Mutating a minibinder against a Paenibacillus post-transcriptional regulator

The binder covered a largely hydrophobic surface of this Paenibacillus post-transcriptional regulator, running from a leucine-bearing helix edged with glutamates, across a methionine-containing loop, to a cluster of aromatic side chains. All structures and binding effects here were computed, and none was measured experimentally.

Target sequence: MQLNGITFSAEEIEEIELLKELCEGMTVDGIEVVCFKVLSDLLNNRVKFEDFPQEVLHITQLQVNDYVHFWSEVDWFDSRLAESVAIKFSRVLGN

Starting binder, 84 residues: SFFEGLSTEELIEFLKLLVEEFKKRSKNKKKNEEAERMVEEAEKLPNRKKIMFFIMIMLKWIAKLLGKEKAKEIIEEVIKKVEQ

Structure prediction before any mutation:
Amino acid sequence: MQLNGITFSAEEIEEIELLKELCEGMTVDGIEVVCFKVLSDLLNNRVKFEDFPQEVLHITQLQVNDYVHFWSEVDWFDSRLAESVAIKFSRVLGN
Amino acid sequence: SFFEGLSTEELIEFLKLLVEEFKKRSKNKKKNEEAERMVEEAEKLPNRKKIMFFIMIMLKWIAKLLGKEKAKEIIEEVIKKVEQ
């Protein structure tokens, strides 16, 4: 499955859909975790980038950056799938 | 949300309870060791954002092991324990 020329594997898509469901209603630093829902909606063609308020895209990018940074700090366990998702997500957002 | 009302110590307690639930059911020695290390790092250098990411990882591992519906039931049980 592709988004903005970036290919997501079946395993990566499953990871995104699981995290979306598990993070429903969850907040970090007072901000609802929306990045997995945004990515899911884009991957499933439910929305386009143009349909998002700029504030939502900005929050999504901050959450993705935090997620990437987290994996850079926890090098003691195998996280290749989650790290791949985070890097691809950052690329989809134009990073 | 529930997590916003928790102190850092309460977030660590939530993480510990998730790790206990996972270890009761998991035969994966490497993941059990990694789960224990999440708790150790959370206690040594507490950081709320890092602890929330550890919680997200544990929720994912529980859901992959037991299914989403059982994972949600475990989440609700742990929430109740922490709210006591």

Each variant was built on and compared with the current lead, initially the starting binder. Mutated residues always belong to the binder, and the residues they contact belong to the target.

1. The first variant had arginine in place of Lys60, asparagine in place of Ala63 and histidine in place of Lys72. Lys60 had touched Leu19 and salt-bridged to Glu15, Ala63 had rested against Leu18 and Leu22, and Lys72 had paired with Glu21. It ranked far lower, with no reliable binding geometry. A polar group against the leucines or a lost charge pair could have been responsible.

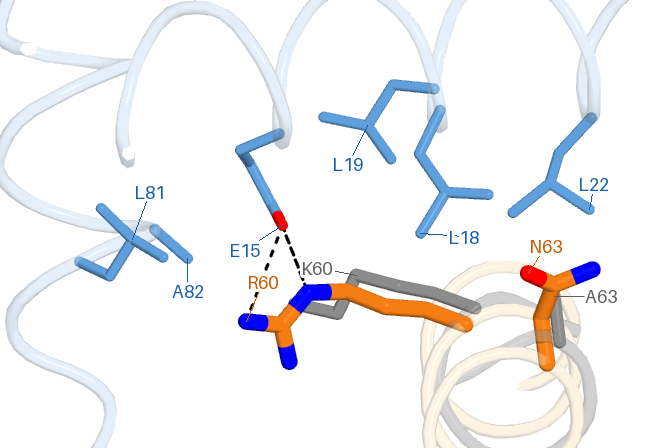
Arginine at 60 and asparagine at 63 near target Glu15, Leu18, Leu19 and Leu22, with old side chains gray, new ones orange and target residues blue. These views use one predicted model apiece and draw its polar contacts as dashes; some don't hold up in repeat predictions, and the text doesn't count them.

2. Phenylalanine went in place of Glu34, which lay against Trp76 and Phe77 from the binder's second helix. This was predicted to be strongly deleterious, and the complex could not be modelled with confidence. An aromatic ring might seem suited to aromatic neighbours, but there was probably too little room.

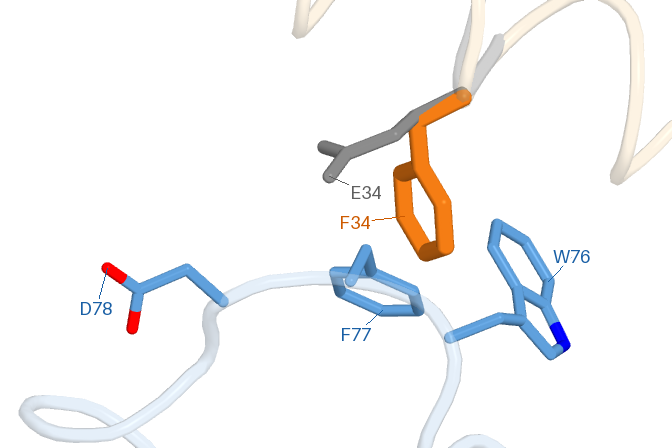
Phenylalanine at 34, laid onto the earlier design's pose, with target Trp76, Phe77 and Asp78.

3. Tyrosine in place of Arg37 came with glutamine in place of Lys49 and histidine in place of Phe53. Arg37 had touched Trp76, Lys49 had salt-bridged to Asp29 and Asp66, and Phe53 had leaned on Asp66, Tyr67 and Phe70. The variant scored far below the current lead and had no dependable placement. Losing both the positive charge and a hydrophobic ring plausibly contributed.

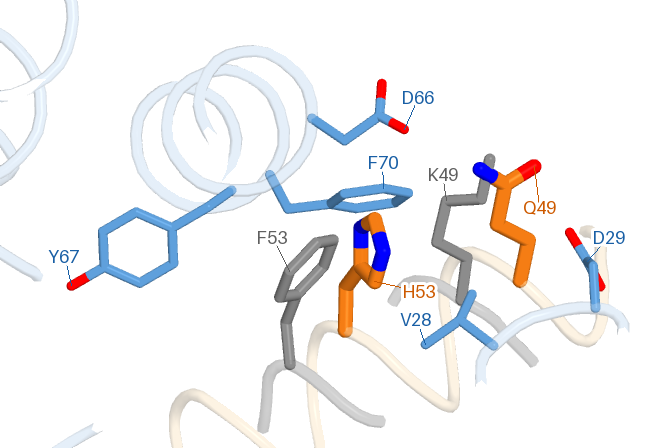
Glutamine at 49 and histidine at 53 with target Val28, Asp29, Asp66, Tyr67 and Phe70.

4. This variant carried glycine in place of Met56 and histidine in place of Ile57, both in the third helix. Met56 had contacted Cys23, Met26 and Phe36, and Ile57 had met Phe70, Trp71 and Phe77. It was predicted to bind much more weakly, in an uncertain orientation. Glycine removes packing and destabilizes helices, while histidine brings polarity to a greasy site, so either may have hurt.

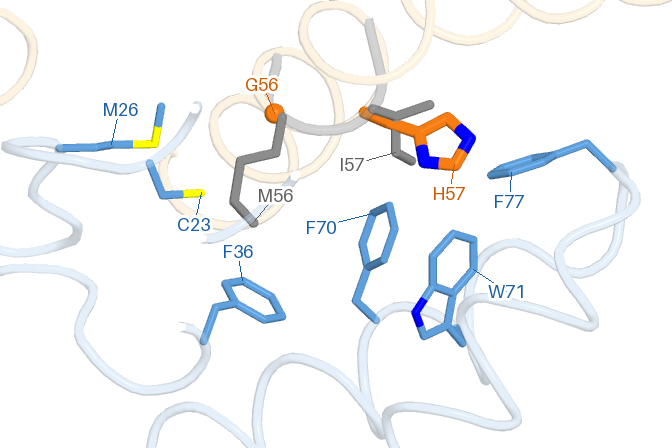
Glycine at 56 and histidine at 57, laid onto the earlier design's pose, among target Cys23, Met26, Phe36, Phe70, Trp71 and Phe77.

5. Histidine in place of Ser1 was paired with phenylalanine in place of Lys64. Ser1 had hydrogen-bonded to Thr27, while Lys64 had touched Leu18 and salt-bridged to Glu15. The pair ranked far lower, without a trustworthy model of the complex. Phenylalanine cannot balance a glutamate's charge, though the two mutations' effects could not be separated.

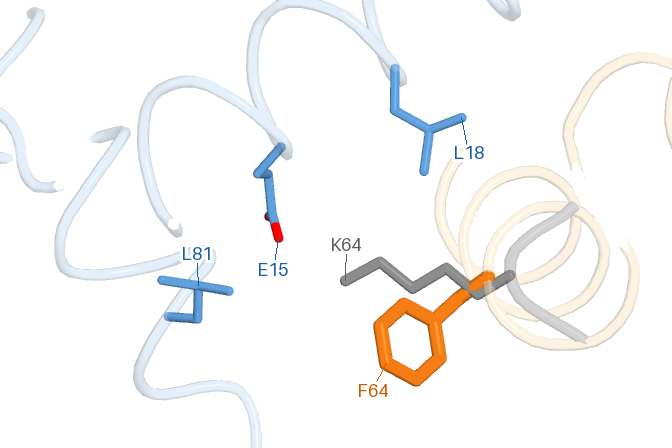
Phenylalanine at 64 with target Glu15, Leu18 and Leu81.

6. The fourth helix received lysine in place of Glu73, lysine in place of Ile75 and glutamate in place of Lys80. None of the old residues had consistently touched the target. The variant scored far above the starting binder and became the current lead. Lys75 hydrogen-bonded to the backbone of Leu22 and Glu24 and lay against Met26, while positions 73 and 80 stayed out of contact. The binder's Ile55 and Leu59 also gained contacts with Met26 and Leu22, respectively. Lysine's reach to backbone carbonyls was a likely contributor, though all three mutations arrived together.

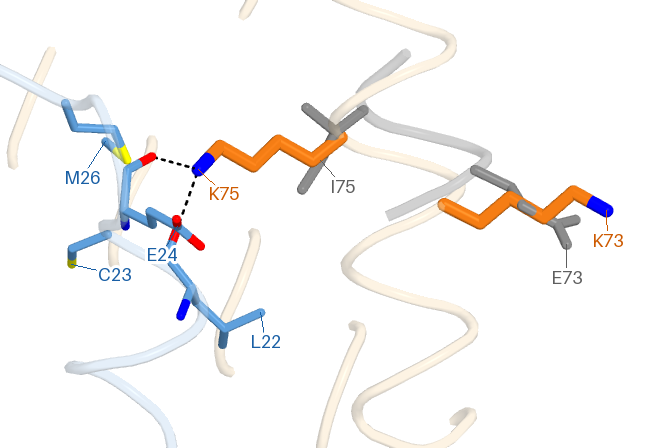
Lysines at 73 and 75 with target Leu22, Cys23, Glu24 and Met26.

7. Tryptophan was tried in place of Lys72, the salt-bridge partner of Glu21. Binding was predicted to be weaker. The ring settled against Glu24, and the binder's Ile55 lost Met26. The new packing apparently did not repay the lost charge pair.

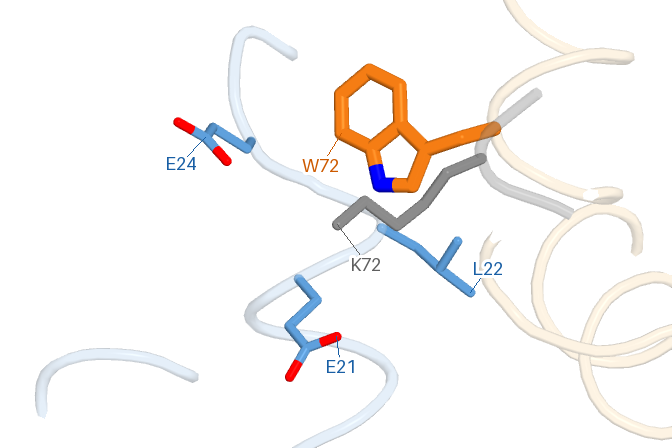
Tryptophan at 72 with target Glu21, Leu22 and Glu24.

8. Serine went in place of Phe3, and tyrosine in place of Lys75. Both old residues had touched Met26, and Lys75 had also made its backbone hydrogen bonds. The result ranked far lower. Ser3 hydrogen-bonded to the backbone of Thr27, but Tyr75 only grazed Met26. Uncovering that methionine while giving up the lysine's bonds probably explained the drop.

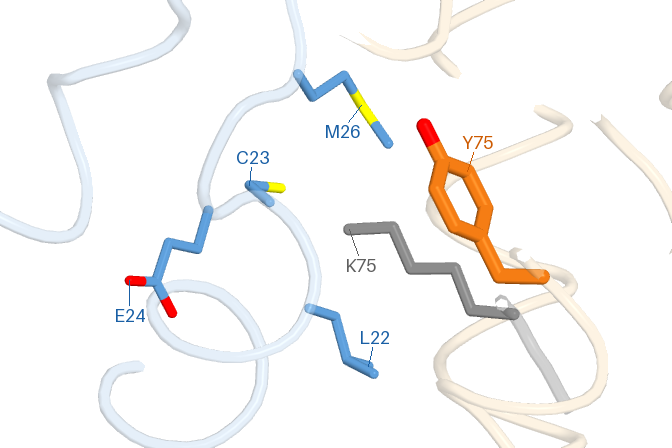
Tyrosine at 75 with target Leu22, Cys23, Glu24 and Met26.

9. Next came methionine in place of Phe3, valine in place of Glu34 and isoleucine in place of Leu59. The old residues had touched Met26, the Trp76 and Phe77 pair, and Leu22, respectively. The combination was predicted to be strongly deleterious. Met3 and Ile59 kept their partners, while Val34 retained only Phe77. These modest changes did not explain so large a loss, although beta-branched side chains can fit helices poorly.

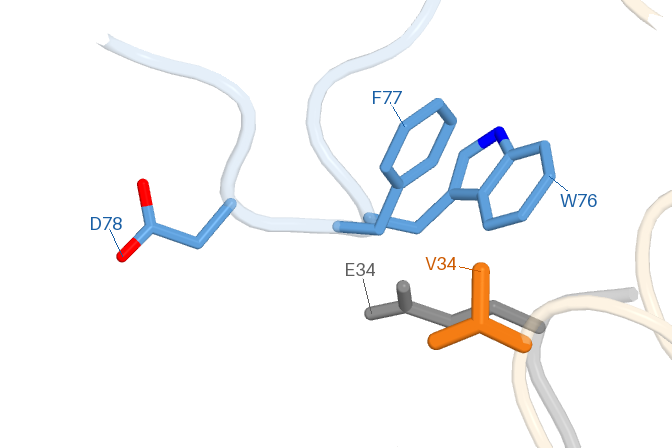
Valine at 34 with target Trp76, Phe77 and Asp78.

10. Alanine alone went in place of Glu34, beside Trp76 and Phe77. This variant was predicted to bind more tightly and became the current lead. Ala34 still touched both rings, though a few contacts elsewhere disappeared. A small, uncharged side chain probably fitted this spot more comfortably, consistent with phenylalanine's earlier result.

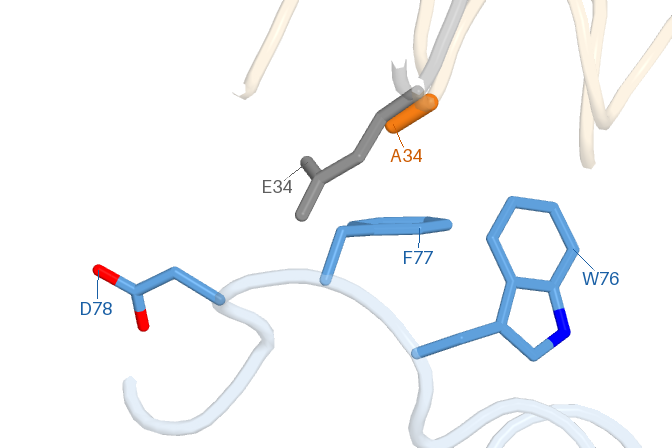
Alanine at 34 with target Trp76, Phe77 and Asp78.

11. Glutamate in place of Phe3 accompanied lysine in place of Arg37 and tryptophan in place of Phe53. Phe3 had touched Met26, Arg37 had touched Trp76, and Phe53 had met Asp66, Tyr67 and Phe70. The variant scored below the current lead. Trp53 additionally reached Phe36 and Gln63, but Lys37 made no lasting contact. Glu3 formed hydrogen bonds along the Thr27 loop, yet left Met26 and approached the like-charged Asp29. Those costs may have outweighed any gain.

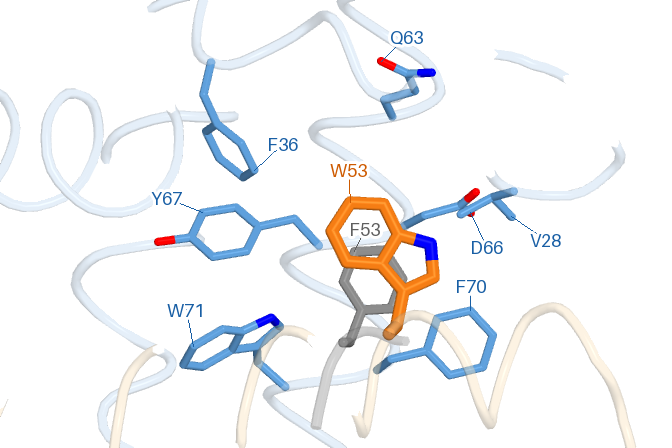
Tryptophan at 53 with target Val28, Phe36, Gln63, Asp66, Tyr67, Phe70 and Trp71.

12. Tryptophan in place of Phe53, against Asp66, Tyr67 and Phe70, was now combined with isoleucine in place of Trp61, which had touched Phe77. This ranked higher and became the current lead. Trp53 added Val28, Phe36 and Gln63 to the old contacts, and Ile61 touched both Trp71 and Phe77. The larger ring seemed to fill its site more fully, but neither mutation was tested alone.

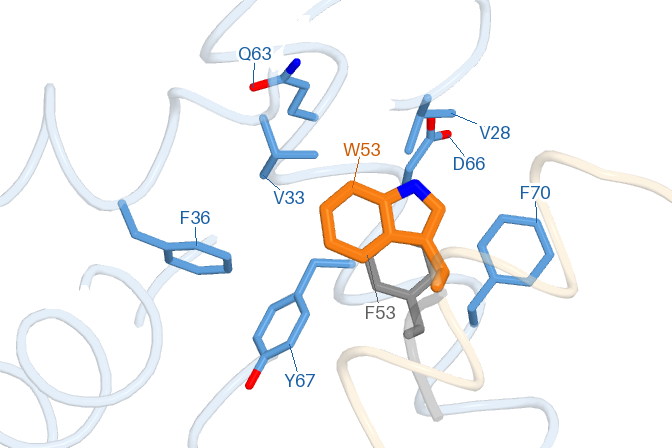
Tryptophan at 53 with target Val28, Val33, Phe36, Gln63, Asp66, Tyr67 and Phe70.

13. This variant had valine in place of Lys31, histidine in place of Lys49 and isoleucine in place of Phe54. Lys31 had touched Phe77, Lys49 had salt-bridged to Asp66, and Phe54 had covered the target's Phe70, Glu73 and Val74. It was predicted to bind more weakly. Val31 shifted to Trp76, His49 hydrogen-bonded to Asp29 and Asp66, and Ile54 fell out of steady contact. The missing ring and salt bridge were both plausible causes.

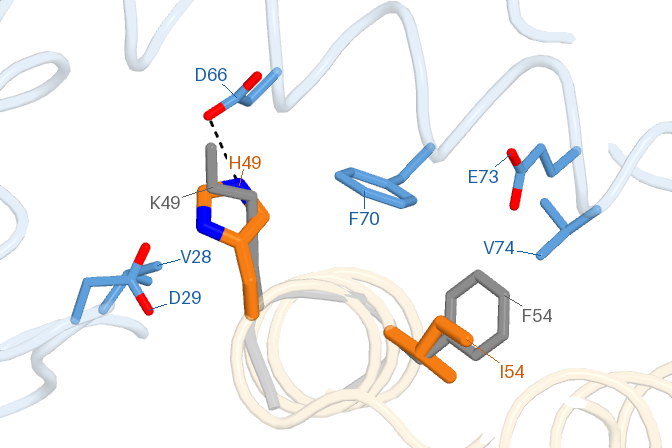
Histidine at 49 and isoleucine at 54 with target Val28, Asp29, Asp66, Phe70, Glu73 and Val74.

14. Lysine in place of Met52 came with leucine in place of Trp53. Met52 had rested on Met26 and Val28, and Trp53 had filled the broad site around Tyr67 and Phe70. The variant scored far below the current lead, and its placement was unreliable. Adding a charge against hydrophobic residues while shrinking the neighbouring side chain probably undermined the central packing.

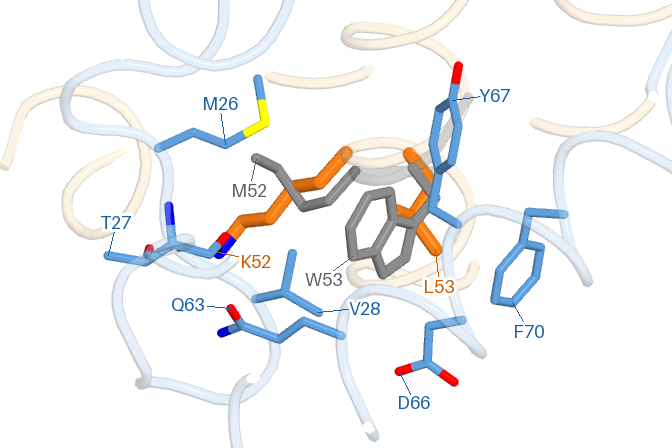
Lysine at 52 and leucine at 53 with target residues including Met26, Val28, Tyr67 and Phe70.

15. Serine went in place of Ala34, next to Trp76 and Phe77. The mutation was predicted to be neutral, and alanine was retained. Ser34 kept both contacts and added a hydrogen bond to the backbone of Asp75. Small size appeared to matter more than that bond.

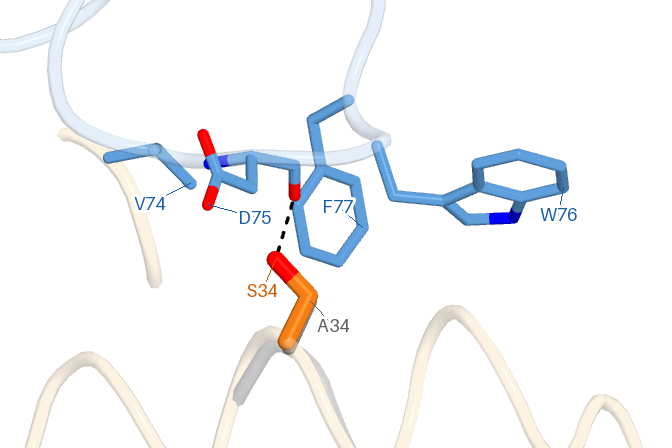
Serine at 34 with target Val74, Asp75, Trp76 and Phe77.

16. Valine was put in place of Lys75, which had touched Met26 and bonded to the backbone of Leu22 and Glu24. It ranked lower. Val75 made no persistent contact, and the binder's Met52 also lost Met26. This single mutation supported a real role for the lysine in the predictions, since valine has neither its reach nor a side-chain hydrogen-bond donor.

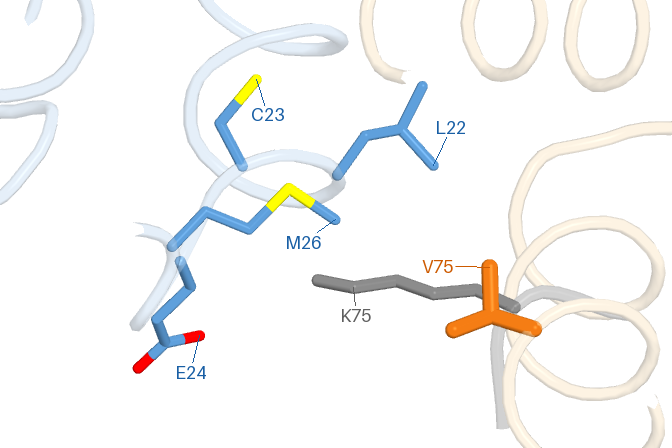
Valine at 75 with target Leu22, Cys23, Glu24 and Met26.

The best design overall was variant 12, which ranked far higher than the start and had a confidently predicted interface. It carried Ala34, Trp53, Ile61, Lys73, Lys75 and Glu80.

Final binder: SFFEGLSTEELIEFLKLLVEEFKKRSKNKKKNEAAERMVEEAEKLPNRKKIMWFIMIMLKIIAKLLGKEKAKKIKEEVIEKVEQ

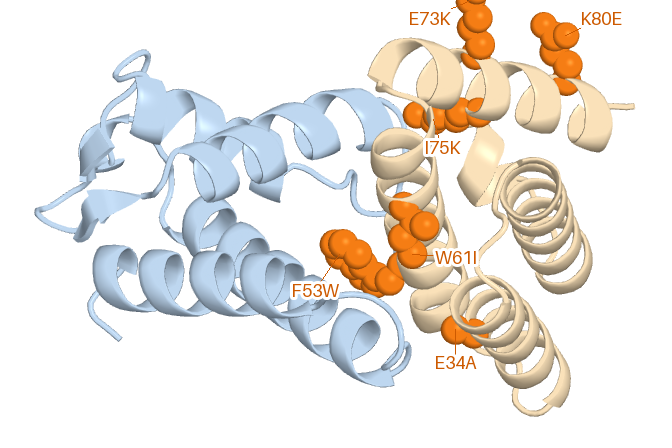
The final complex, with the target pale blue, the binder pale orange and side chains that differ from the start as orange spheres.

For this target, the predictions favored a hydrophobic third helix. Binder Trp53 and Phe54 lay against the target's Phe70 region, Ile57 and Ile61 met Trp71, and Met52, Ile55, Met56 and Leu59 surrounded Met26, helped by Phe3 from the binder's N-terminal loop. Evidence for these positions came from combined mutations and modelled contacts. Single mutations gave clearer preferences: alanine or serine at 34 beside Trp76 and Phe77, lysine at 72 for Glu21, and lysine at 75 for the backbone of Leu22 and Glu24. Binder Lys49, Lys60 and Lys68 completed the charged rim, pairing with Asp66, Glu15 and Glu21, respectively.

The predictions disfavored bulk at 34, uncharged replacements for the rim lysines, and combinations that made the hydrophobic centre more polar. Extra hydrogen bonds alone did not ensure tighter predicted binding.